User: The target is a bacterial DUF1330 domain-containing protein: MAAYFIVDIEVNDPQMYEEYRKLVGPTLERYGGKFLARGGATETIEGDWRPKRLVMLEFEDADQFKRWYYSPEYSEAREIRFKASSARAILVEGIVEGI

The starting binder is an antibody Fv: VH: QVQLVQSGAEVKKPGASVKVSCKASGYTFTGYTMHWVRQAPGQGLEWMGYIFPIDGTTKYHQNFKDRVTMTRDTSISTAYMELSRLRSDDTAVYYCARASRGLGGLHLMEYWGQGTTVTVSS VL: DIVMSQSPSSLSASVGDRVTITCKSSQSLYHSKIKVNKLAWYQQKPGKSPKLLIYWADKRASGVPDRFSGSGSGTDFTLTISSLQPEDFATYYCQQTLKGSTFGQGTKLEIK

In silico complex, binder last:
């Protein structure tokens, strides 16, 4: 079943974060990650959650997400993101399609 | 928690090979890069290379790349380092070390095994 | 390879002393994209495996007492122990993590 990586990011160093953005795309292509949302506008419908920059990624399954997230290729970009920003992130398993 | 338990001491003759094991527990084995580092008696630390367990991708230091092979068995959460064509100056303690996944990057070694003494003597 | 040199090779000190260990690299360890120096420090007690103390030259790893501090940039780095405790007698290694991994030769800290 598909897996969704949801990240609520507060960018502290925008110039450094842009360097991260240049590197992440190729790693996602290699490991089959697809953007579903990339910092688009958000509207709070209920409660008090107010995301700063929300990113949503789709992977074929949780194992494929882990292949990407923990890869040596992504680890270099991830260090930049960790320095440039703070984040809360989760992996969500999708529903099983069909019968 | 996180434990890296290595195989026991080995005594080898020059020209032989040695294969050291490192069994991981307390974390998701495939989610972290594993490094191998050695330390000759009375000497400092020498990085040998790493393996990424999920797909077996390796990177070796140039000094070892023609003699070292790093492998893993994900079904038993175990990493292996094999060093061939042993010489007396390969006598050392060999460590496995798990990389950080957080701040500090791929080569930051957060957890270490207890070490495996390999003695190469004629 | 980036060559790492430590000084002194050994030193003797007493409990409560402030000690300073230096590490020099053959090339700058500054990573311009993330604006950090890619240098770490490890502690190794006799018969034990190394323990991570410092990363990015000046950040303490989790659980490391605040008497340990790192400083420096470019090619020159320092580990400082502000008030030496009995458990701090060990060998200390710097490590560059900019291009692969290279360790310094170590500094042995002994009780006086």
């Amino acid at each position: 079943m598909a897996a969704y990586f949801i990240v609520d990011i507060e960018v502290n160093d925008p110039q450094m974060y842009e360097e991260y953005r240049k590197l992440v795309g190729p790693t996602l292509e290699r490991y089959g990650g697809k953007f579903l949302a990339r910092g688009g506008a958000t509207e709070t419908i209920e409660g008090d959650w107010r995301p700063k920059r929300l990113v949503m990624l789709e992977f074929e399954d949780a194992d494929q997400f882990k292949r990407w997230y923990y890869s040596p290729e992504y680890s270099e970009a991830r260090e930049i993101r960790f320095k440039a920003s703070s984040a809360r992130a989760i992996l969500v398993e999708g529903i099983v399609e069909g019968i | 928690q996180v434990q890296l338990v290595q195989s026991g001491a080995e005594v080898k003759k020059p020209g032989a090979s040695v294969k050291v094991s490192c069994k991981a527990s307390g974390y998701t084995f495939t989610g972290y890069t594993m490094h191998w580092v050695r330390q000759a008696p009375g000497q400092g630390l020498e990085w040998m290379g790493y393996i990424f367990p999920i797909d077996g991708t390796t990177k070796y230091h140039q000094n070892f790349k023609d003699r070292v092979t790093m492998t893993r068995d994900t079904s038993i959460s175990t990493a292996y380092m094999e060093l061939s064509r042993l010489r007396s100056d390969d006598t050392a303690v060999y460590y496995c070390a798990r990389a950080s996944r957080g701040l500090g990057g791929l080569h930051l070694m957060e957890y270490w095994g207890q070490g495996t003494t390999v003695t190469v003597s004629s | 390879d980036i060559v790492m040199s430590q000084s002194p090779s050994s030193l003797s000190a007493s409990v409560g002393d402030r000690v300073t260990i230096t590490c020099k690299s053959s090339q700058s360890l500054y990573h311009s994209k993330i604006k950090v120096n890619k240098l770490a420090w490890y502690q190794q007690k006799p018969g034990k495996s190394p323990k991570l103390l410092i990363y990015w030259a000046d950040k303490r790893a989790s659980g490391v007492p605040d008497r340990f501090s790192g400083s420096g940039s470019g090619t020159d780095f320092t580990l400082t122990i502000s008030s030496l405790q009995p458990e701090d007698f060990a060998t200390y290694y710097c490590q560059q993590t900019l291009k692969g991994s290279t360790f310094g030769q170590g500094t042995k800290l002994e009780i006086k």

Where do they meet?

Model: On a mostly helical surface. The heavy chain (HC) lies against target Arg67, Tyr70, Ser71, Pro72, Arg78 and Phe82, and the light chain (LC) meets Asp13, Met16, Glu79, Ile80 and Lys83. Numbering is sequential along each chain. All structures and outcomes here are computed, and none is confirmed by experiment.

User: HC Arg101 in CDR-H3 rests on target Tyr70 and makes a backbone hydrogen bond to Arg78. Is the R101F mutant predicted to bind better, worse or the same as the start?

Model: Worse. It has no reliable pose, so I can only infer that an aromatic ring substitutes poorly for arginine's flexible, charged side chain.

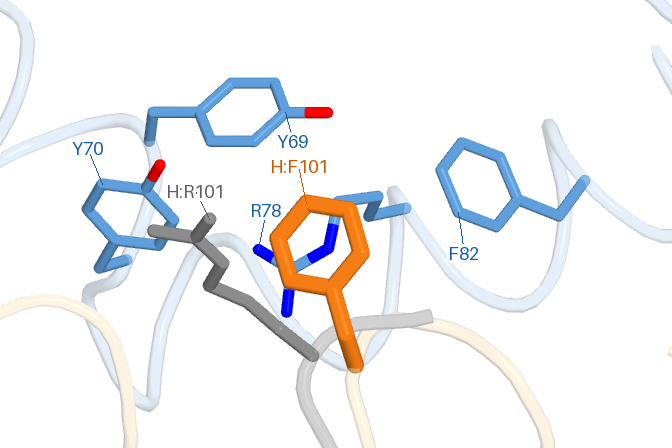
HC R101F, with the old side chain gray, the new one orange, and target Tyr69, Tyr70, Arg78 and Phe82 blue. Only one of the repeated predictions is pictured each time, with dashes for its possible hydrogen bonds; the discussion ignores those that don't recur across predictions.

User: LC Ile34 in CDR-L1 sits among target Met16, Glu79, Ile80 and Lys83. Does predicted binding improve with I34R?

Model: No, it worsens. The placement is uncertain, but a long, charged side chain probably suits the greasy Met16 and Ile80 patch poorly.

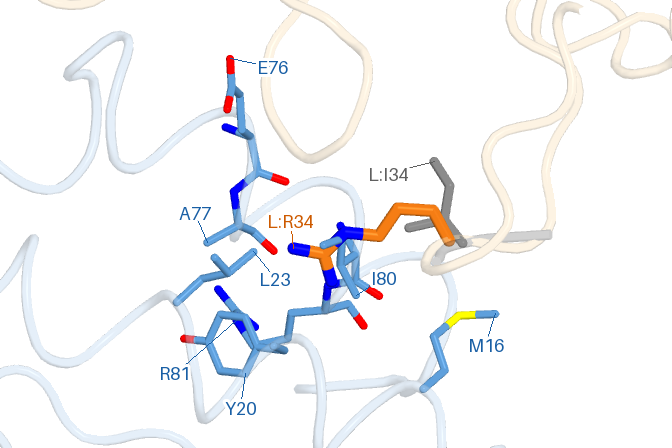
LC I34R laid onto the earlier pose, near target Met16, Tyr20 and Ile80.

User: HC Gly104 in CDR-H3 grazes target Glu79. Would G104E be expected to lose grip?

Model: Yes, its modelled grip loosens, and no clear pose emerges. A new carboxylate may be repelled by Glu79.

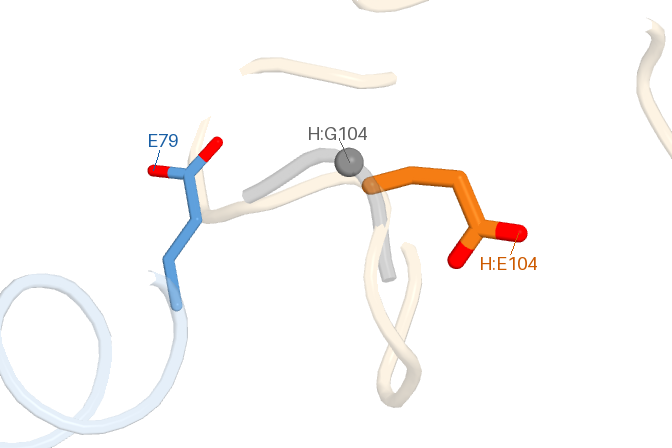
HC G104E beside target Glu79.

User: HC Leu106 in CDR-H3 leans on target Pro72. Is predicted binding diminished in L106G?

Model: Yes, diminished. The new contacts are unresolved, though glycine presumably gives up nonpolar contact and makes the loop floppier.

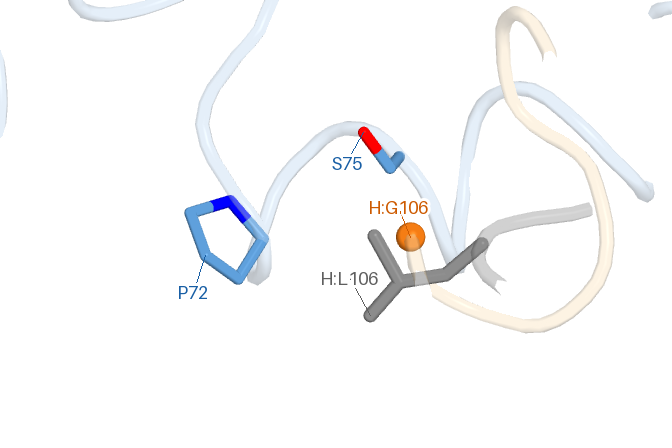
HC L106G with target Pro72 and Ser75.

User: LC Lys38 in CDR-L1 lies against target Glu79 in a salt bridge. Does K38D give better predicted affinity?

Model: No, poorer, with no dependable pose. The likely cause is that an attractive charge pair becomes a repulsive one.

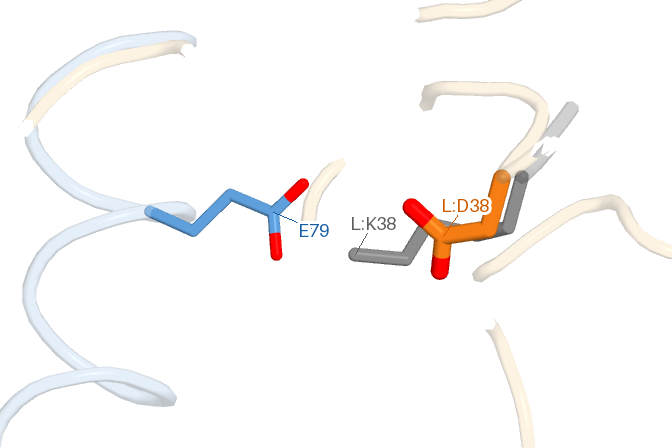
LC K38D laid onto the earlier pose, beside target Glu79.

User: HC Gly105 in CDR-H3 only brushes target Glu79. How does G105P compare in predicted binding?

Model: It is worse, so the start remains the best design so far. The mutant cannot be placed with confidence, but proline may forbid a backbone shape that glycine allows.

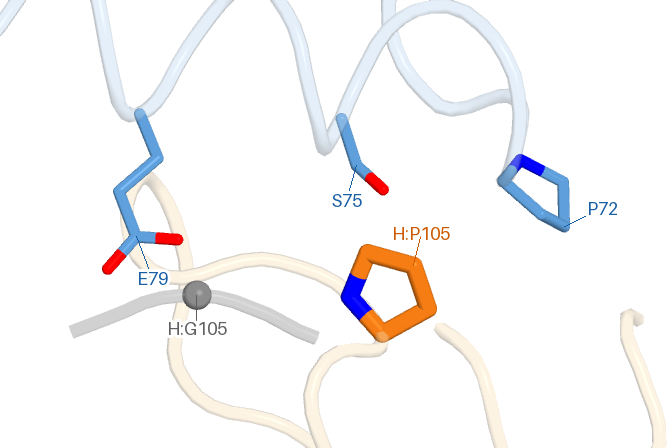
HC G105P laid onto the earlier pose, with target Pro72, Ser75 and Glu79.

User: LC Lys33 in CDR-L1 has glancing contact with target Met16 and Glu19. Does the antibody bind better with K33I?

Model: Yes, it is predicted to, and K33I is carried forward. Ile33 settles against target Glu19 and Ile80, while LC Lys35 loses its salt bridge to target Asp13. Extending the nonpolar contact beside LC Ile34 seems to outweigh that loss.

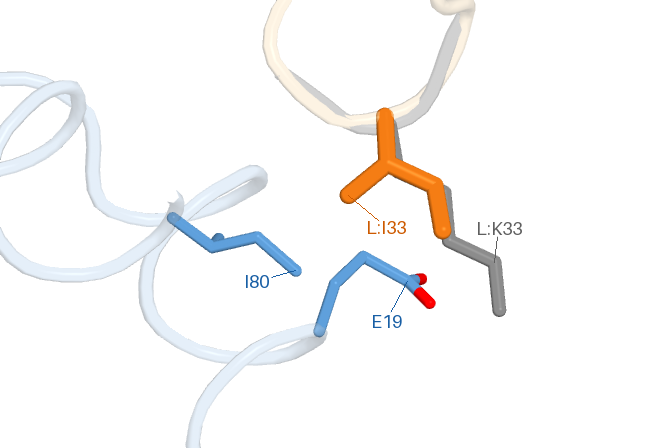
LC K33I with target Glu19 and Ile80.

User: HC Gly102 in CDR-H3 skims target Arg78, Glu79 and Phe82. Would adding G102E loosen the grip?

Model: No, the predicted grip tightens greatly, and this becomes the best design so far. Glu102 itself only grazes Phe82, but contacts shift elsewhere. HC Phe52 trades target Tyr70 for Ser75, HC Ile54 picks up Tyr70, and HC Asp55 nears the like-charged target Glu73. Hydrogen bonds from HC Arg101 to target Tyr70 and from LC Trp56 to target Glu79 disappear. Glutamate may reseat the loops, though these contacts do not explain so large a gain.

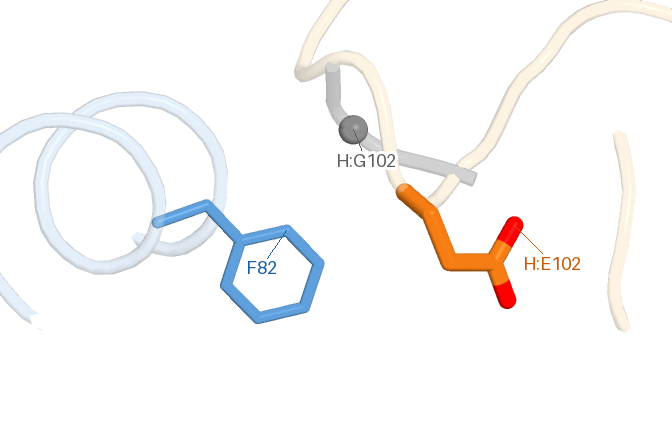
HC G102E near target Phe82, with the old binder laid onto the new pose.

User: HC Phe52 in CDR-H2 now covers target Ser71, Pro72 and Ser75. Does F52M diminish predicted binding?

Model: Yes, severely, leaving no trustworthy pose. A flat, rigid ring probably fits the surface around Pro72 better than flexible methionine does.

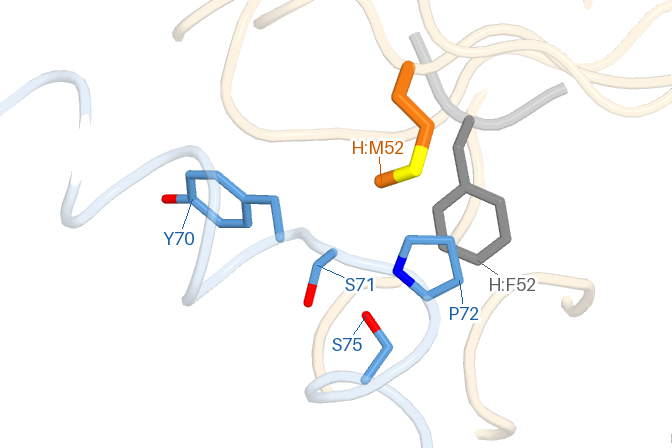
HC F52M with target Tyr70, Ser71, Pro72 and Ser75.

User: HC Leu106 now just brushes target Ser75. Does L106G give better affinity in this background?

Model: No, far poorer predicted affinity, and again the pose is unclear. Such a light contact hardly accounts for that, so leucine may also support the shape of CDR-H3.

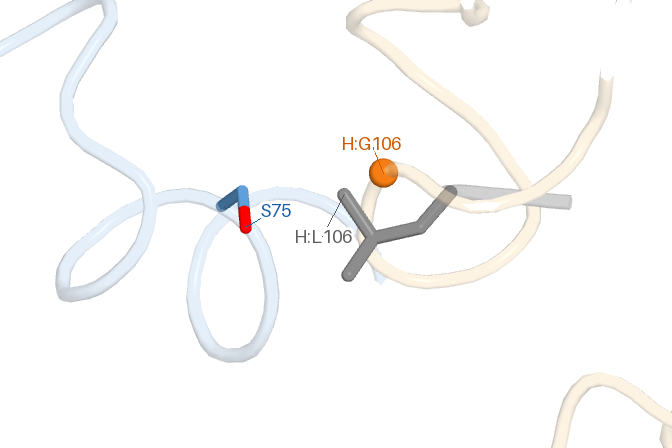
HC L106G beside target Ser75.

User: HC Arg101 now lies against target Arg78, although both are positive. Is R101D predicted to be better, worse or the same?

Model: Far worse. Asp101 holds no lasting target contact. HC Tyr32 and Phe52 move onto target Tyr70 and HC Tyr50 onto Pro72, while Phe52 leaves Ser75 and HC Ile54 leaves Tyr70. Since phenylalanine also fares worse here, arginine's long, flexible reach may matter more than matching charges.

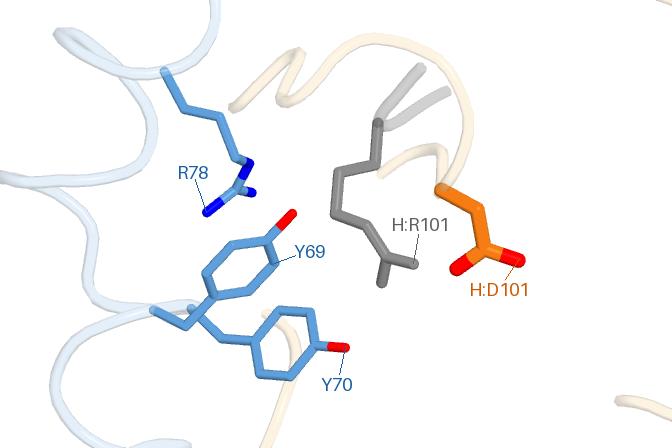
HC R101D with target Tyr69, Tyr70 and Arg78.

User: HC Thr57 in CDR-H2 rests on target Pro72. Does the antibody bind better with T57S?

Model: No, predicted binding is much worse. Ser57 has no stable target contact, probably for want of threonine's methyl group. Earlier contacts return: HC Phe52 with target Tyr70, HC Leu106 with Pro72, and LC Trp56 with Glu79. Meanwhile Phe52 loses Ser75, and HC Ile54 loses Tyr70.

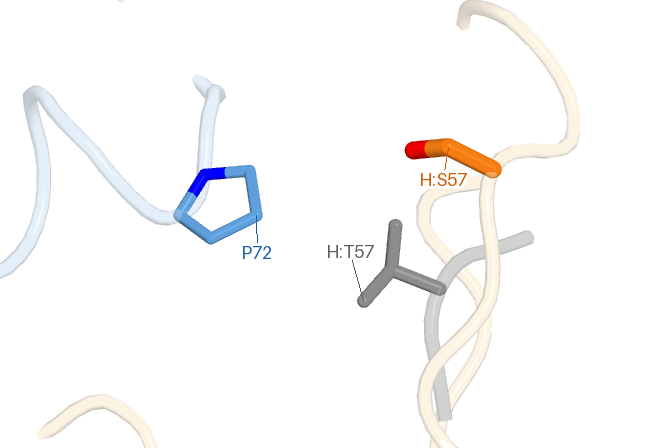
HC T57S beside target Pro72.

User: Would T57L, a larger side chain at that same Pro72 contact, lose grip?

Model: Yes, the computed grip loosens sharply. Leu57 still reaches Pro72, but HC Phe52, HC Ile54 and LC Trp56 shift as they do with serine. Contact alone appears insufficient, and threonine's compact, branched shape may set the spacing.

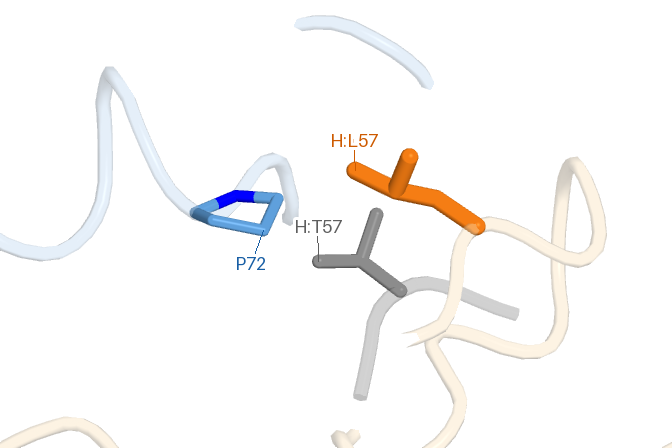
HC T57L beside target Pro72.

User: HC Glu102 makes only slight contact with target Phe82. Is predicted binding diminished in E102W?

Model: Yes, greatly. Trp102 does press against Phe82, but HC Phe52 swaps target Ser75 for Tyr70, which HC Ile54 loses. Glutamate outperforms both glycine and tryptophan, perhaps by favoring an overall seating that is worth more than local packing.

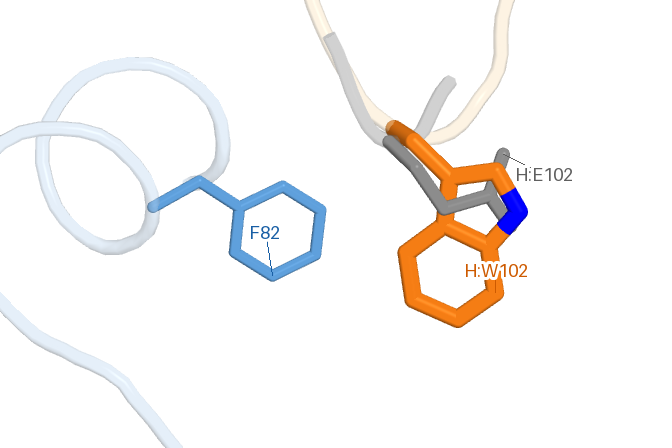
HC E102W beside target Phe82.

User: Back at HC Phe52, over target Ser71, Pro72 and Ser75, does F52I give better predicted affinity than the best design so far?

Model: No, poorer. Ile52 keeps only Pro72, HC Thr57 loses that residue, and HC Ile54 loses target Tyr70. HC Leu106 gains Pro72 and Ser75, and HC Arg101 hydrogen-bonds to Tyr70, which may explain why the drop is milder than with methionine. Neither substitution seems to replace the ring's broad face.

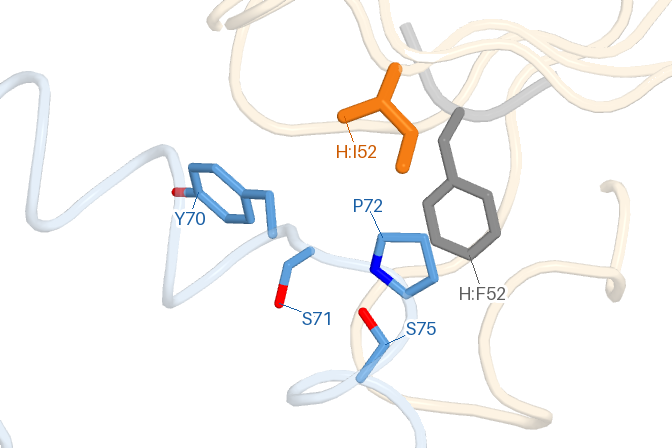
HC F52I with target Tyr70, Ser71, Pro72 and Ser75.

User: HC Thr30 in CDR-H1 scarcely reaches target Tyr70. Is T30L better, worse or the same for predicted binding?

Model: Better, and the substitution is kept. Leu30 lies against Tyr70, and HC Thr28 joins it there. The longer nonpolar side chain probably closes a gap to the ring.

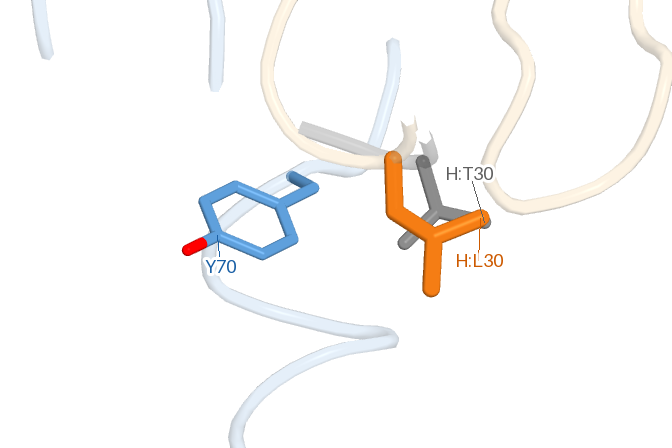
HC T30L beside target Tyr70.

User: HC Ile54 in CDR-H2 nestles against target Lys66, Arg67 and Tyr70. Does predicted binding improve with I54S?

Model: No, it is far worse, with no convincing pose. Small, polar serine probably cannot cover the tyrosine ring and the hydrocarbon stems of Lys66 and Arg67.

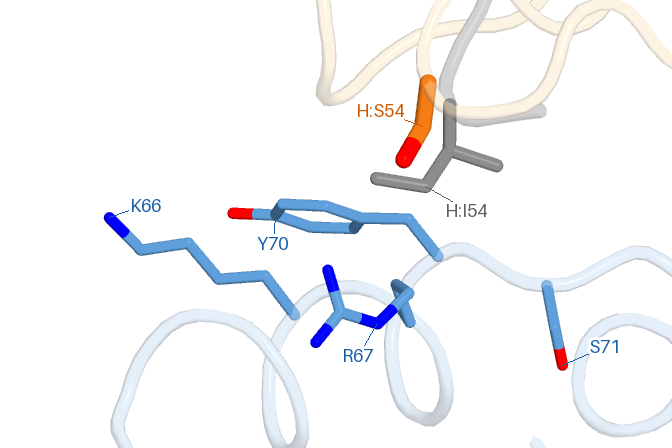
HC I54S laid onto the earlier pose, with target Lys66, Arg67, Tyr70 and Ser71.

User: Which design ranks highest overall?

Model: The one combining LC K33I, HC G102E and HC T30L: VH: QVQLVQSGAEVKKPGASVKVSCKASGYTFLGYTMHWVRQAPGQGLEWMGYIFPIDGTTKYHQNFKDRVTMTRDTSISTAYMELSRLRSDDTAVYYCARASRELGGLHLMEYWGQGTTVTVSS VL: DIVMSQSPSSLSASVGDRVTITCKSSQSLYHSIIKVNKLAWYQQKPGKSPKLLIYWADKRASGVPDRFSGSGSGTDFTLTISSLQPEDFATYYCQQTLKGSTFGQGTKLEIK

Its predicted binding is far better than the start's, with moderate confidence in the interface. In this complex HC Glu102 rests against target Phe82, and the salt bridge from LC Lys35 to target Asp13 is present again.

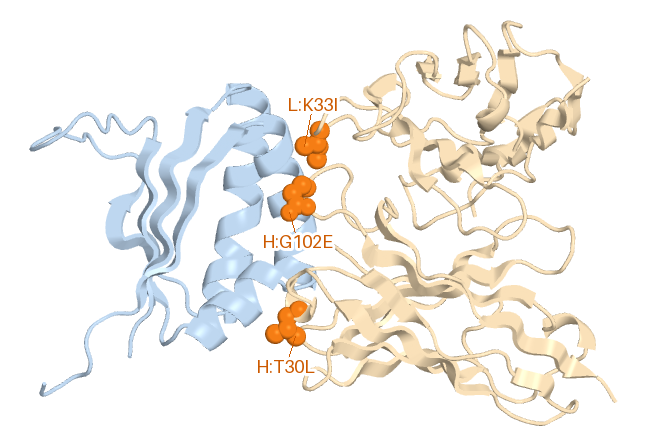
The whole final complex, with the target pale blue, the binder pale orange, and side chains that differ from the start as orange spheres.

User: What does this target want from a binder?

Model: The predictions favor closely fitted, largely nonpolar cover from target Lys66 to Ser75: leucine at HC 30 and isoleucine at HC 54 against Tyr70, with phenylalanine at HC 52 and threonine at HC 57 against Pro72. Near target Arg78 and Phe82 they favor HC Arg101 and Glu102, in a loop that keeps Gly104, Gly105 and Leu106. Around target Met16 and Ile80 they favor isoleucines at LC 33 and 34, with the positive LC Lys38 paired to target Glu79.

They argue against acidic residues beside Glu79, charge in the nonpolar patch, proline at HC 105, and trimming the side chains at HC 54, 57 or 106. Extra bulk at HC 57 or 102 also ranks poorly, so judge each new contact by what happens across the whole interface.